# Editing a nanobody against UPF0235 protein DRI91_05080

The target is UPF0235 protein DRI91_05080 from an Aquificota bacterium.

Target sequence: MVSWYREGNRGTIIKVKVIPRSSKPGVQGVEGEYLKVRLKSPPVEGKANRELVEVLAKVLGVSKGQVEIIRGVKGRVKEVMLSGVRPEELEDLA

Starting nanobody, numbered sequentially along the chain: EVQLVESGGGVVQPGGSLRLSCVASRIGYILKVMAWYRQTPGNQRDWLATITSFGGTNYADSVKGRFTVSRDNAKNTVYLQMNSLRPEDTALYYCRDELKDYWGQGTLVTVSS

In silico complex, binder last:
Amino acid sequence: MVSWYREGNRGTIIKVKVIPRSSKPGVQGVEGEYLKVRLKSPPVEGKANRELVEVLAKVLGVSKGQVEIIRGVKGRVKEVMLSGVRPEELEDLA
Amino acid sequence: EVQLVESGGGVVQPGGSLRLSCVASRIGYILKVMAWYRQTPGNQRDWLATITSFGGTNYADSVKGRFTVSRDNAKNTVYLQMNSLRPEDTALYYCRDELKDYWGQGTLVTVSS
């Protein structure tokens, strides 16, 4: 079974695909096994990663410290830990 | 399609308070991830606060501690309580549906002696 999220020990882990250099940054929606997130930043790892954390914290109503990229730091496909976020709280994003 | 409607703006003295409200124009449209922004002439709209369907909130540093976003799901309404207002808070205030990118027309807040 393919899902864009799974439960982890400290919260929920989501699979994200980043779309860089977008004129319309924000959460695009779920496509296949990924949450698609448009970013304004170019594909320079530090800038895109910081923007991704900011976008996710904003739309989930959590602090940036609750959002951690745990896999795929250098790629456009990433796994992100959402500390203290339950799976049902992701329904708005789908 | 869906029009958001802000209300509660007005003129207050520095240190005063106002509560803004945001509703959807369409009956049955459920507010989900909602945010407040403000804009002064010639500038970009600045994000202030977000509230989610489950009550999660996040704030811009410039308003943290002074502004509170809240919601009343029974009334399908989102609020912005603004306390300790300063002249630099003078702006046109908008609510926005963060996922659908719907905006209201804004409500003017003026903080002046």
């Amino acid at each position: 079974m393919v899902s864009w999220y799974r439960e982890g020990n400290r919260g929920t882990i989501i699979k994200v695909k980043v779309i860089p250099r977008s004129s319309k940054p924000g959460v695009q929606g779920v496509e296949g096994e990924y949450l698609k997130v448009r970013l304004k930043s170019p594909p320079v790892e530090g800038k895109a990663n910081r923007e991704l954390v900011e976008v996710l914290a904003k739309v989930l109503g959590v602090s940036k410290g609750q959002v951690e990229i745990i896999r795929g730091v250098k790629g456009r496909v990433k796994e992100v830990m959402l500390s203290g976020v339950r799976p049902e709280e992701l329904e708005d994003l789908a | 399609e869906v029009q958001l409607v802000e209300s509660g703006g007005g003129v207050v003295q520095p240190g005063g308070s106002l509560r803004l409200s945001c509703v959807a124009s369409r009956i049955g449209y459920i507010l989900k991830v909602m945010a407040w922004y403000r804009q002064t002439p010639g500038n970009q709209r600045d994000w202030l606060a977000t509230i989610t369907s489950f009550g999660g909130t996040n704030y811009a540093d410039s308003v943290k501690g002074r502004f509170t976003v809240s919601r009343d799901n029974a009334k399908n309404t989102v609020y912005l309580q603004m306390n300790s207002l300063r002249p630099e808070d003078t702006a046109l205030y908008y609510c926005r549906d963060e996922l659908k990118d719907y905006w209201g027309q804004g409500t003017l807040v003026t903080v002046s002696s």

All structures and outcomes here come from computation rather than experiment.

## Design 1: p.Leu99Ile

True or false: p.Leu99Ile costs the binder some predicted binding. False; it gains, and this design becomes the running best. In CDR3, Leu99 rests against target Val27, Asp92 and Leu93. Isoleucine keeps only the hydrophobic partners, Val27 and Leu93, which its shape may fit better.

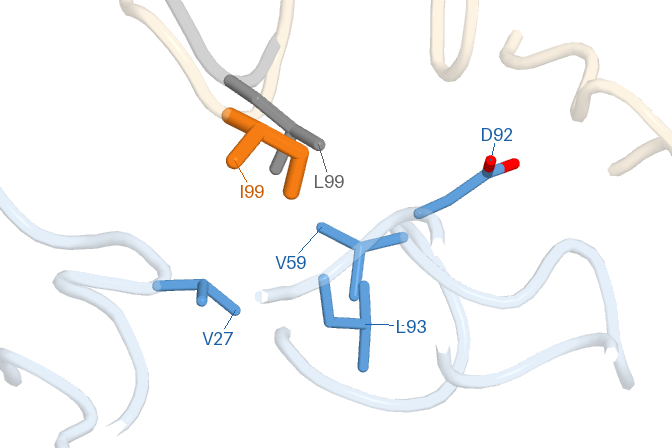
p.Leu99Ile, with the old side chain gray, the new one orange, and target Val27, Val59, Asp92 and Leu93 blue. Here and below, any dashes link polar atoms that lie close in one sampled model; some don't hold up in repeat predictions, and the text doesn't count them.

## Design 2: p.Thr57Asn

Compared with the running best, does p.Thr57Asn improve binding? No, predicted binding is on a par, and the edit is not kept. In CDR2, a glancing contact with target Gly61 becomes a hydrogen bond between backbones. Binder Phe54 also reaches target Asp92, and binder Glu98 pairs with target Lys58, without evident benefit.

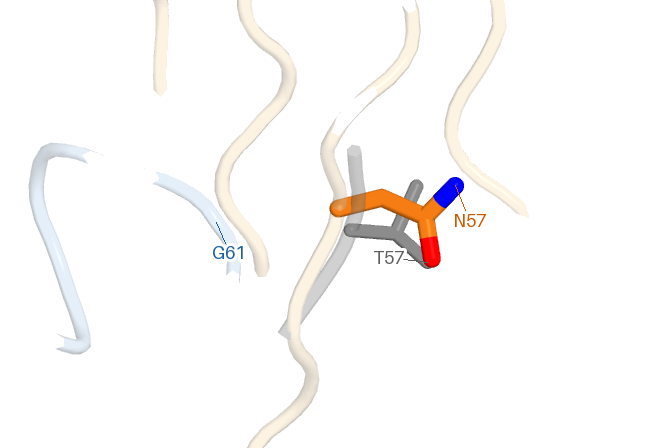
p.Thr57Asn beside target Gly61.

## Design 3: p.Gly56Thr

Would one expect p.Gly56Thr to bind less well than the running best? Yes, far weaker binding is expected. Threonine presses against target Gly61, which glycine only grazes, while binder Asp101 stops packing against target Lys24. These small shifts do not explain so large a loss.

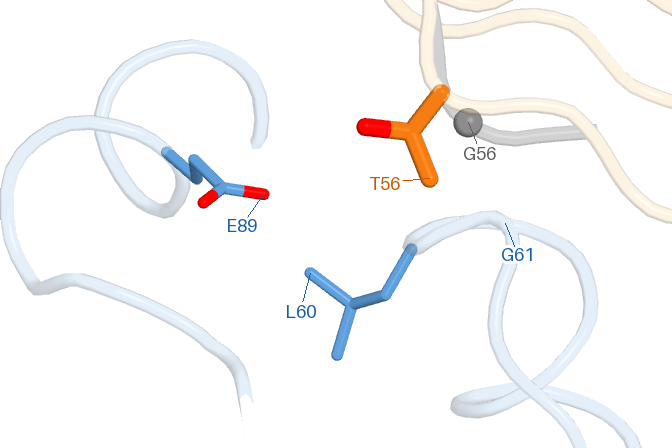
p.Gly56Thr with target Leu60, Gly61 and Glu89.

## Design 4: p.Asn58Gly/p.Asp101Val

True or false: p.Asn58Gly/p.Asp101Val costs the binder some binding. True, and the predicted loss is large. In the running best, Asn58 lies against target Gly61 and hydrogen-bonds to the Val62 backbone, while binder Asp101 forms a salt bridge with target Lys24. Neither replacement can make those side-chain bonds, but the variant cannot be placed reliably, and neither edit can be blamed alone.

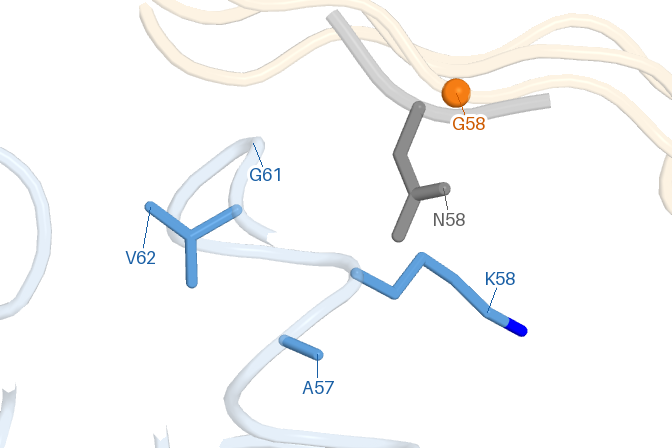
p.Asn58Gly with target Ala57, Lys58, Gly61 and Val62.

## Design 5: p.Ser53Asn

Does p.Ser53Asn improve on the running best? No, modelled binding is about level, so serine stays. Its hydrogen bonds to target Asp92 give way to a faint touch, and binder Val33 and Asp101 lose some packing. A new hydrogen bond from binder Asn58 to the backbone of target Ala57 may compensate.

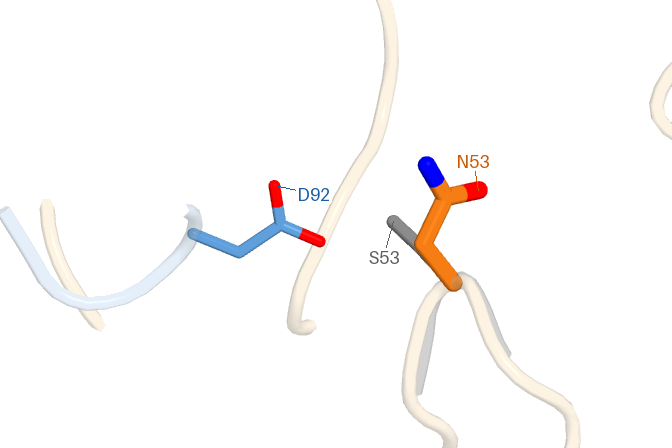
p.Ser53Asn beside target Asp92.

## Design 6: p.Ser53Arg

Would one anticipate weaker binding from p.Ser53Arg? No; better binding is predicted, and this becomes the running best. Arginine replaces serine's hydrogen bonds to target Asp92 with a salt bridge. Pairing opposite charges plausibly outweighs the contact that binder Val33 loses with the same aspartate.

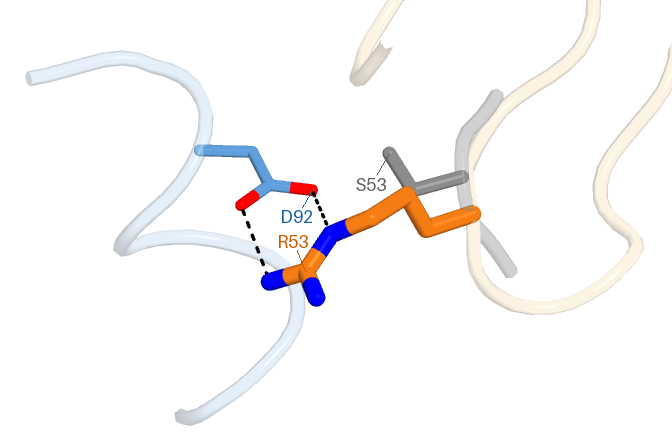
p.Ser53Arg beside target Asp92.

## Design 7: p.Gly28Thr

True or false: p.Gly28Thr sacrifices some binding. False; predicted binding is retained, though the edit is not carried forward. Neither residue at this CDR1 position touches the target consistently, which probably explains the indifference.

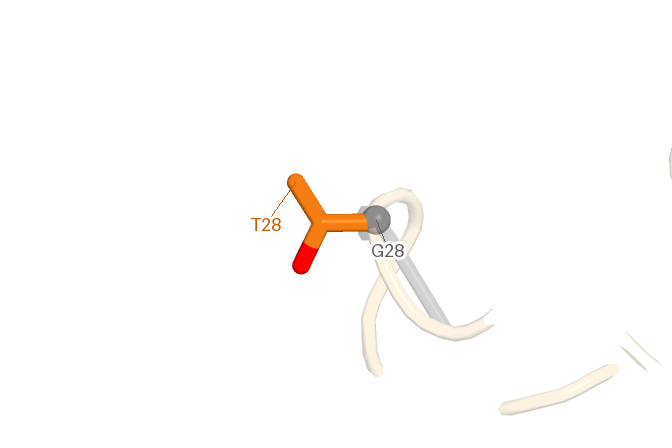
p.Gly28Thr, with no target residue near enough to draw.

## Design 8: p.Phe54Arg

Does the p.Phe54Arg version bind better than the running best? No, computed binding declines. Both side chains lie against target Glu88 and Glu89. Arginine adds a salt bridge to target Asp92, against which binder Arg53 now also packs. The neighboring arginines may compete for one carboxylate, so an extra salt bridge need not help.

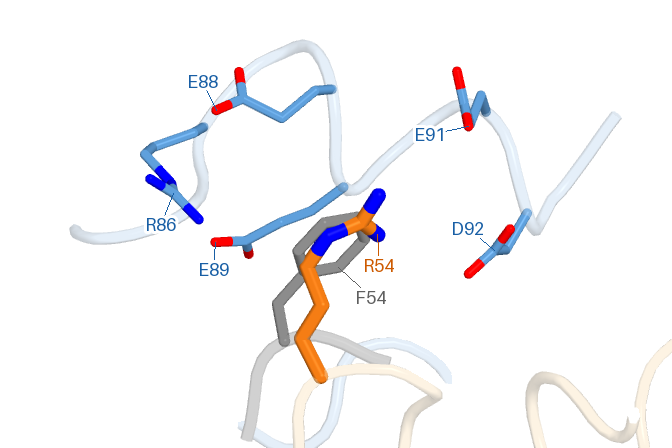
p.Phe54Arg with target Arg86, Glu88, Glu89, Glu91 and Asp92.

## Design 9: p.Thr57Leu

Would one expect p.Thr57Leu to bind less well? No, comparable binding is expected, and threonine stays. The backbone hydrogen bond with target Gly61 persists. As with asparagine here, the main chain seems to matter more than the side chain.

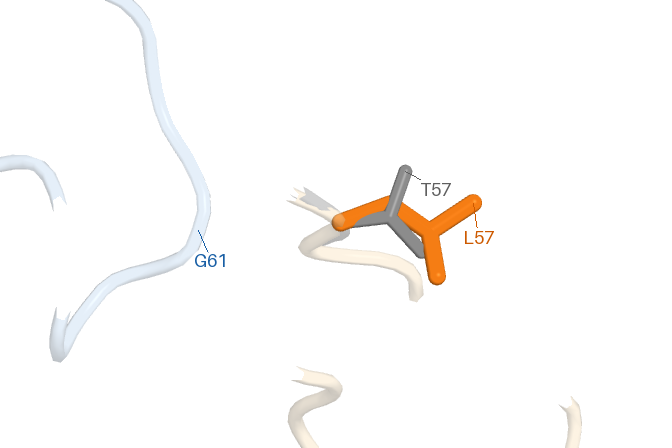
p.Thr57Leu beside target Gly61.

## Design 10: p.Ile99Thr

True or false: p.Ile99Thr weakens binding. True, predicted binding falls. Threonine keeps contact with target Leu93 but loses Val27. It branches like isoleucine but is shorter and more polar, probably a poorer match for this hydrophobic patch.

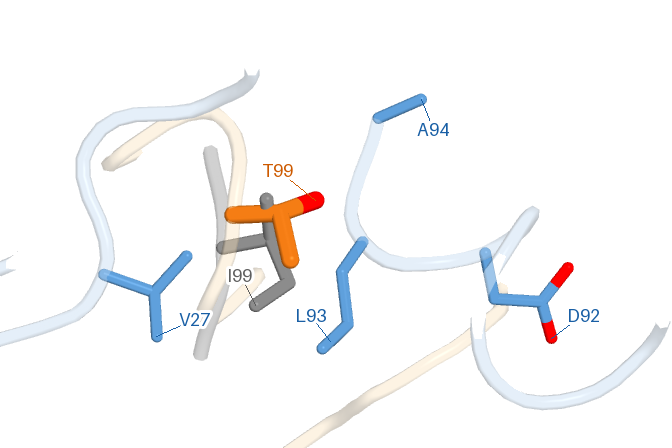
p.Ile99Thr with target Val27, Asp92, Leu93 and Ala94.

## Design 11: p.Val33Ile

Against the running best, does p.Val33Ile improve binding? No, modelled binding is much the same, so valine stays. The larger CDR1 side chain keeps target Val59 and also reaches Asp92 and Leu93, yet the added contact brings no clear advantage.

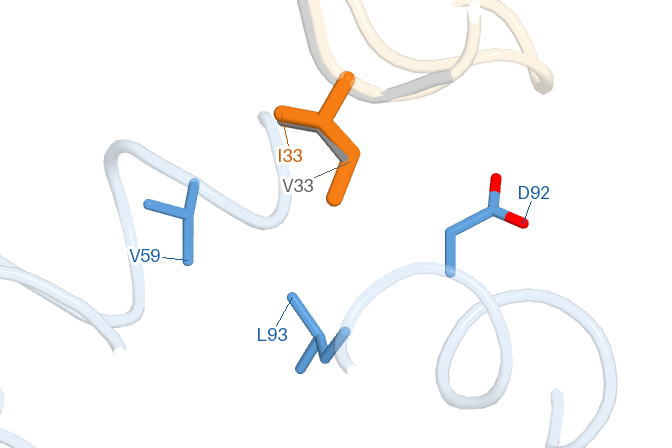
p.Val33Ile with target Val59, Asp92 and Leu93.

## Design 12: p.Ile99Asn

Would one anticipate weaker binding from p.Ile99Asn? Yes, much weaker binding is predicted. Like threonine, asparagine touches target Leu93 and loses Val27. The steeper drop may reflect the cost of setting a strongly polar amide against a nonpolar surface.

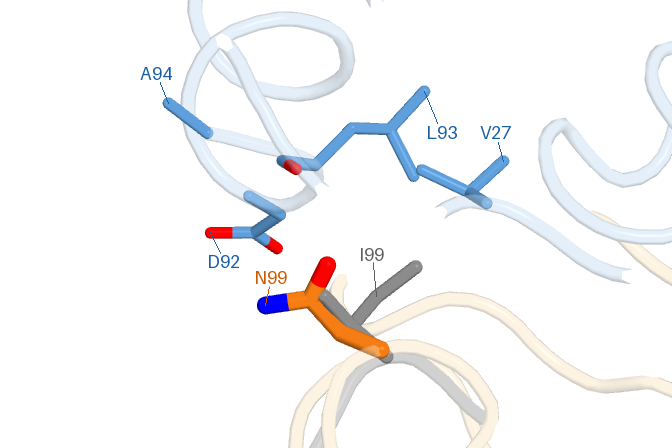
p.Ile99Asn with target Val27, Asp92, Leu93 and Ala94.

## Design 13: p.Tyr29Ser/p.Phe54Trp

True or false: p.Tyr29Ser/p.Phe54Trp gives up some binding. True, computed binding drops. Binder position 29 has no lasting target contact either way. Tryptophan stays against target Glu88 and Glu89 and adds a hydrogen bond to Asp92, but binder Ile99 loses target Val27. The bigger ring might shift the binder, or losing tyrosine might reshape CDR1; the effects cannot be separated.

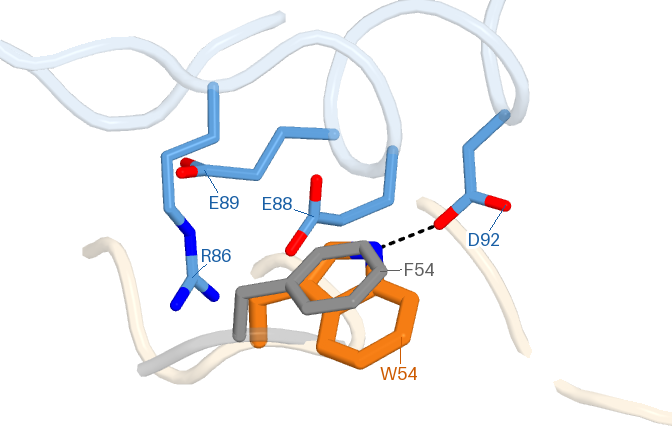
p.Phe54Trp with target Arg86, Glu88, Glu89 and Asp92.

## Design 14: p.Gly56Arg/p.Asp101Glu

Does p.Gly56Arg/p.Asp101Glu improve on the running best? Yes, predicted binding improves, and both edits are carried forward. Where glycine only brushes target Leu60 and Gly61, arginine lies along Gly61, Val62 and Glu89. It forms a salt bridge with target Glu89 and a hydrogen bond to the Gly84 backbone, despite the like charge of target Arg86 nearby.

Binder position 101 switches its salt bridge from target Lys24 to Arg38, and binder Thr50 gains a hydrogen bond to the backbone of target Lys58. Either edit, or both, could supply the gain.

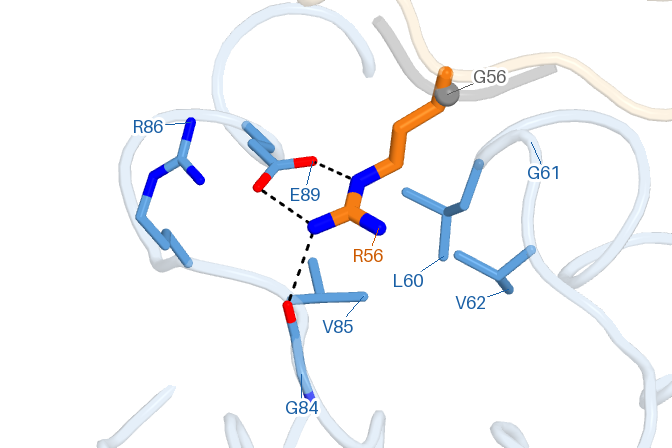
p.Gly56Arg with target Leu60, Gly61, Val62, Gly84, Val85, Arg86 and Glu89.

## Design 15: p.Phe54Arg/p.Glu101Asp

Would one expect p.Phe54Arg/p.Glu101Asp to bind less well than the running best? Yes, weaker binding is expected. Arginine keeps target Glu89 but loses Glu88, aspartate returns from target Arg38 to Lys24, and binder Thr50 loses its hydrogen bond. This design alone cannot apportion the loss.

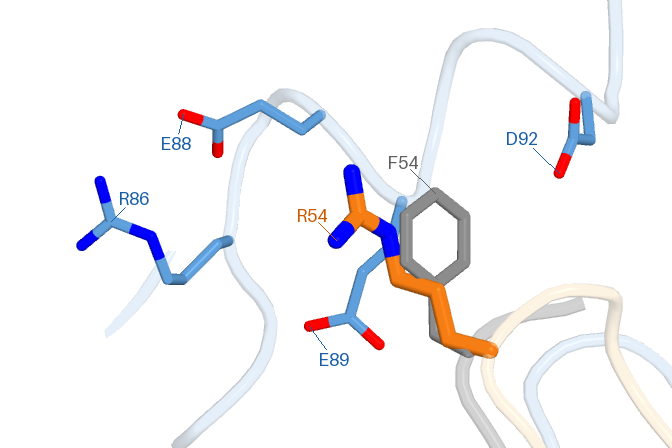
p.Phe54Arg with target Arg86, Glu88, Glu89 and Asp92.

## Design 16: p.Phe54Lys

True or false: p.Phe54Lys costs the binder some binding. True, modelled binding declines. Despite the acidic surroundings, lysine finds no stable partner, so the packing against target Glu88 and Glu89 disappears. At target Lys58, binder Thr50 gains packing while binder Tyr37 loses a hydrogen bond. A flexible charged chain seems a poor substitute for the flat ring.

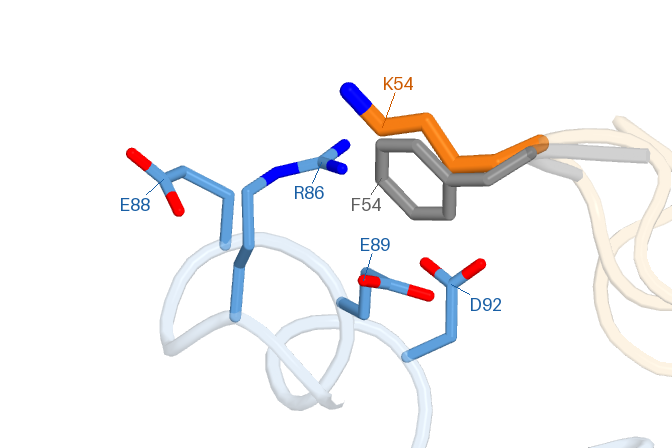
p.Phe54Lys with target Arg86, Glu88, Glu89 and Asp92.

## Design 17: p.Arg56Leu/p.Ile99Arg

Does p.Arg56Leu/p.Ile99Arg bind better than the running best? No, predicted binding falls sharply. No dependable bound arrangement emerges, so the reasons are inferred: leucine cannot reproduce arginine's polar bonds to target Gly84 and Glu89, and a charge at binder position 99 probably suits target Val27 and Leu93 badly. Each edit's share is unknown.

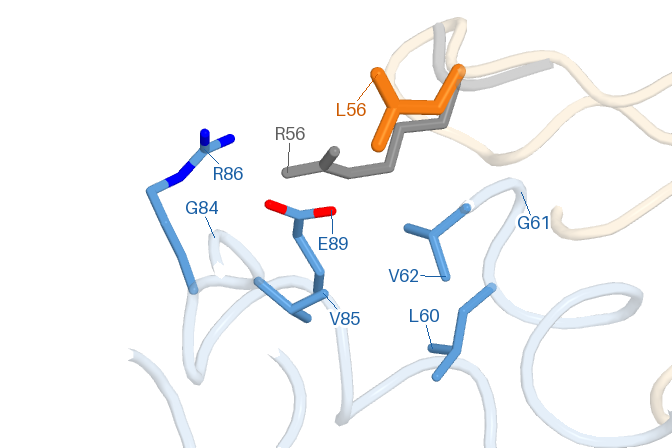
p.Arg56Leu, overlaid on the earlier design's pose, with target Leu60, Gly61, Val62, Gly84, Val85, Arg86 and Glu89.

## Design 18: p.Phe54Arg

Would one anticipate weaker binding from p.Phe54Arg alone, with binder Arg56 and Glu101 in place? Yes, weaker binding is predicted. Contact with target Glu88 goes, as does binder Tyr37's hydrogen bond to target Lys58, although binder Arg53 gains packing against target Asp92. Since this edit is harmful by itself, design 15 does not establish that Glu101 beats Asp101.

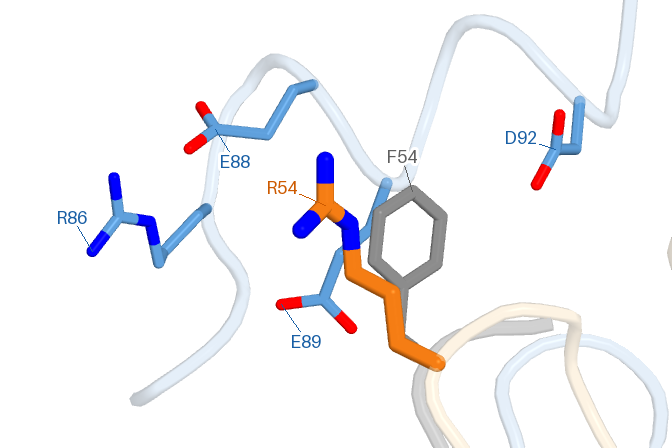
p.Phe54Arg with target Arg86, Glu88, Glu89 and Asp92.

## The final design and what the target wants

The overall best is design 14, carrying p.Ser53Arg/p.Gly56Arg/p.Leu99Ile/p.Asp101Glu. It is predicted to bind far better than the starting nanobody, through a confidently modelled interface.

Final sequence: EVQLVESGGGVVQPGGSLRLSCVASRIGYILKVMAWYRQTPGNQRDWLATITRFGRTNYADSVKGRFTVSRDNAKNTVYLQMNSLRPEDTALYYCRDEIKEYWGQGTLVTVSS

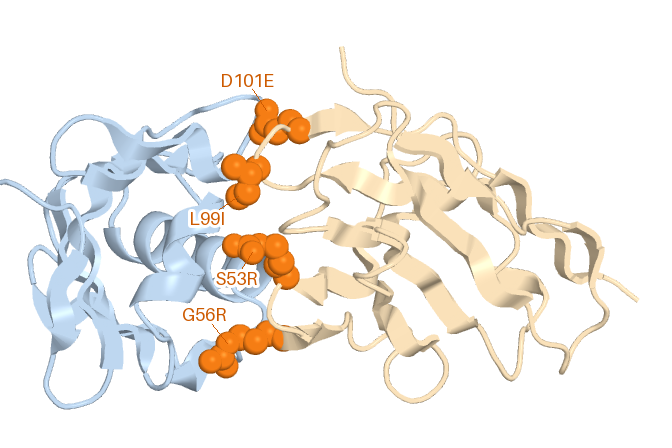
The whole final complex, with the target pale blue, the binder pale orange and side chains that differ from the start as orange spheres.

The predictions favor a hydrophobic side chain at binder position 99 that spans target Val27 and Leu93, with isoleucine the best tried. In CDR2, they favor Arg53 opposite target Asp92 and Phe54 against the helical Glu88 and Glu89 of the target. Binder Arg56 and Glu101, which meet the opposite charges of target Glu89 and Arg38, are supported only as a pair.

The modelled interface also draws on binder Tyr37, Trp47 and Thr50 around target Lys58, and on binder Asn58 bonding to the backbone of target Val62. The edits tried at binder positions 28, 33 and 57 make little difference.

The predictions argue against polar residues at binder position 99, threonine at 56, and removing the polar side chains at 58 and 101 together. They also disfavor arginine or lysine at 54: even beside an acidic helix, positive charge appears to help only at particular positions.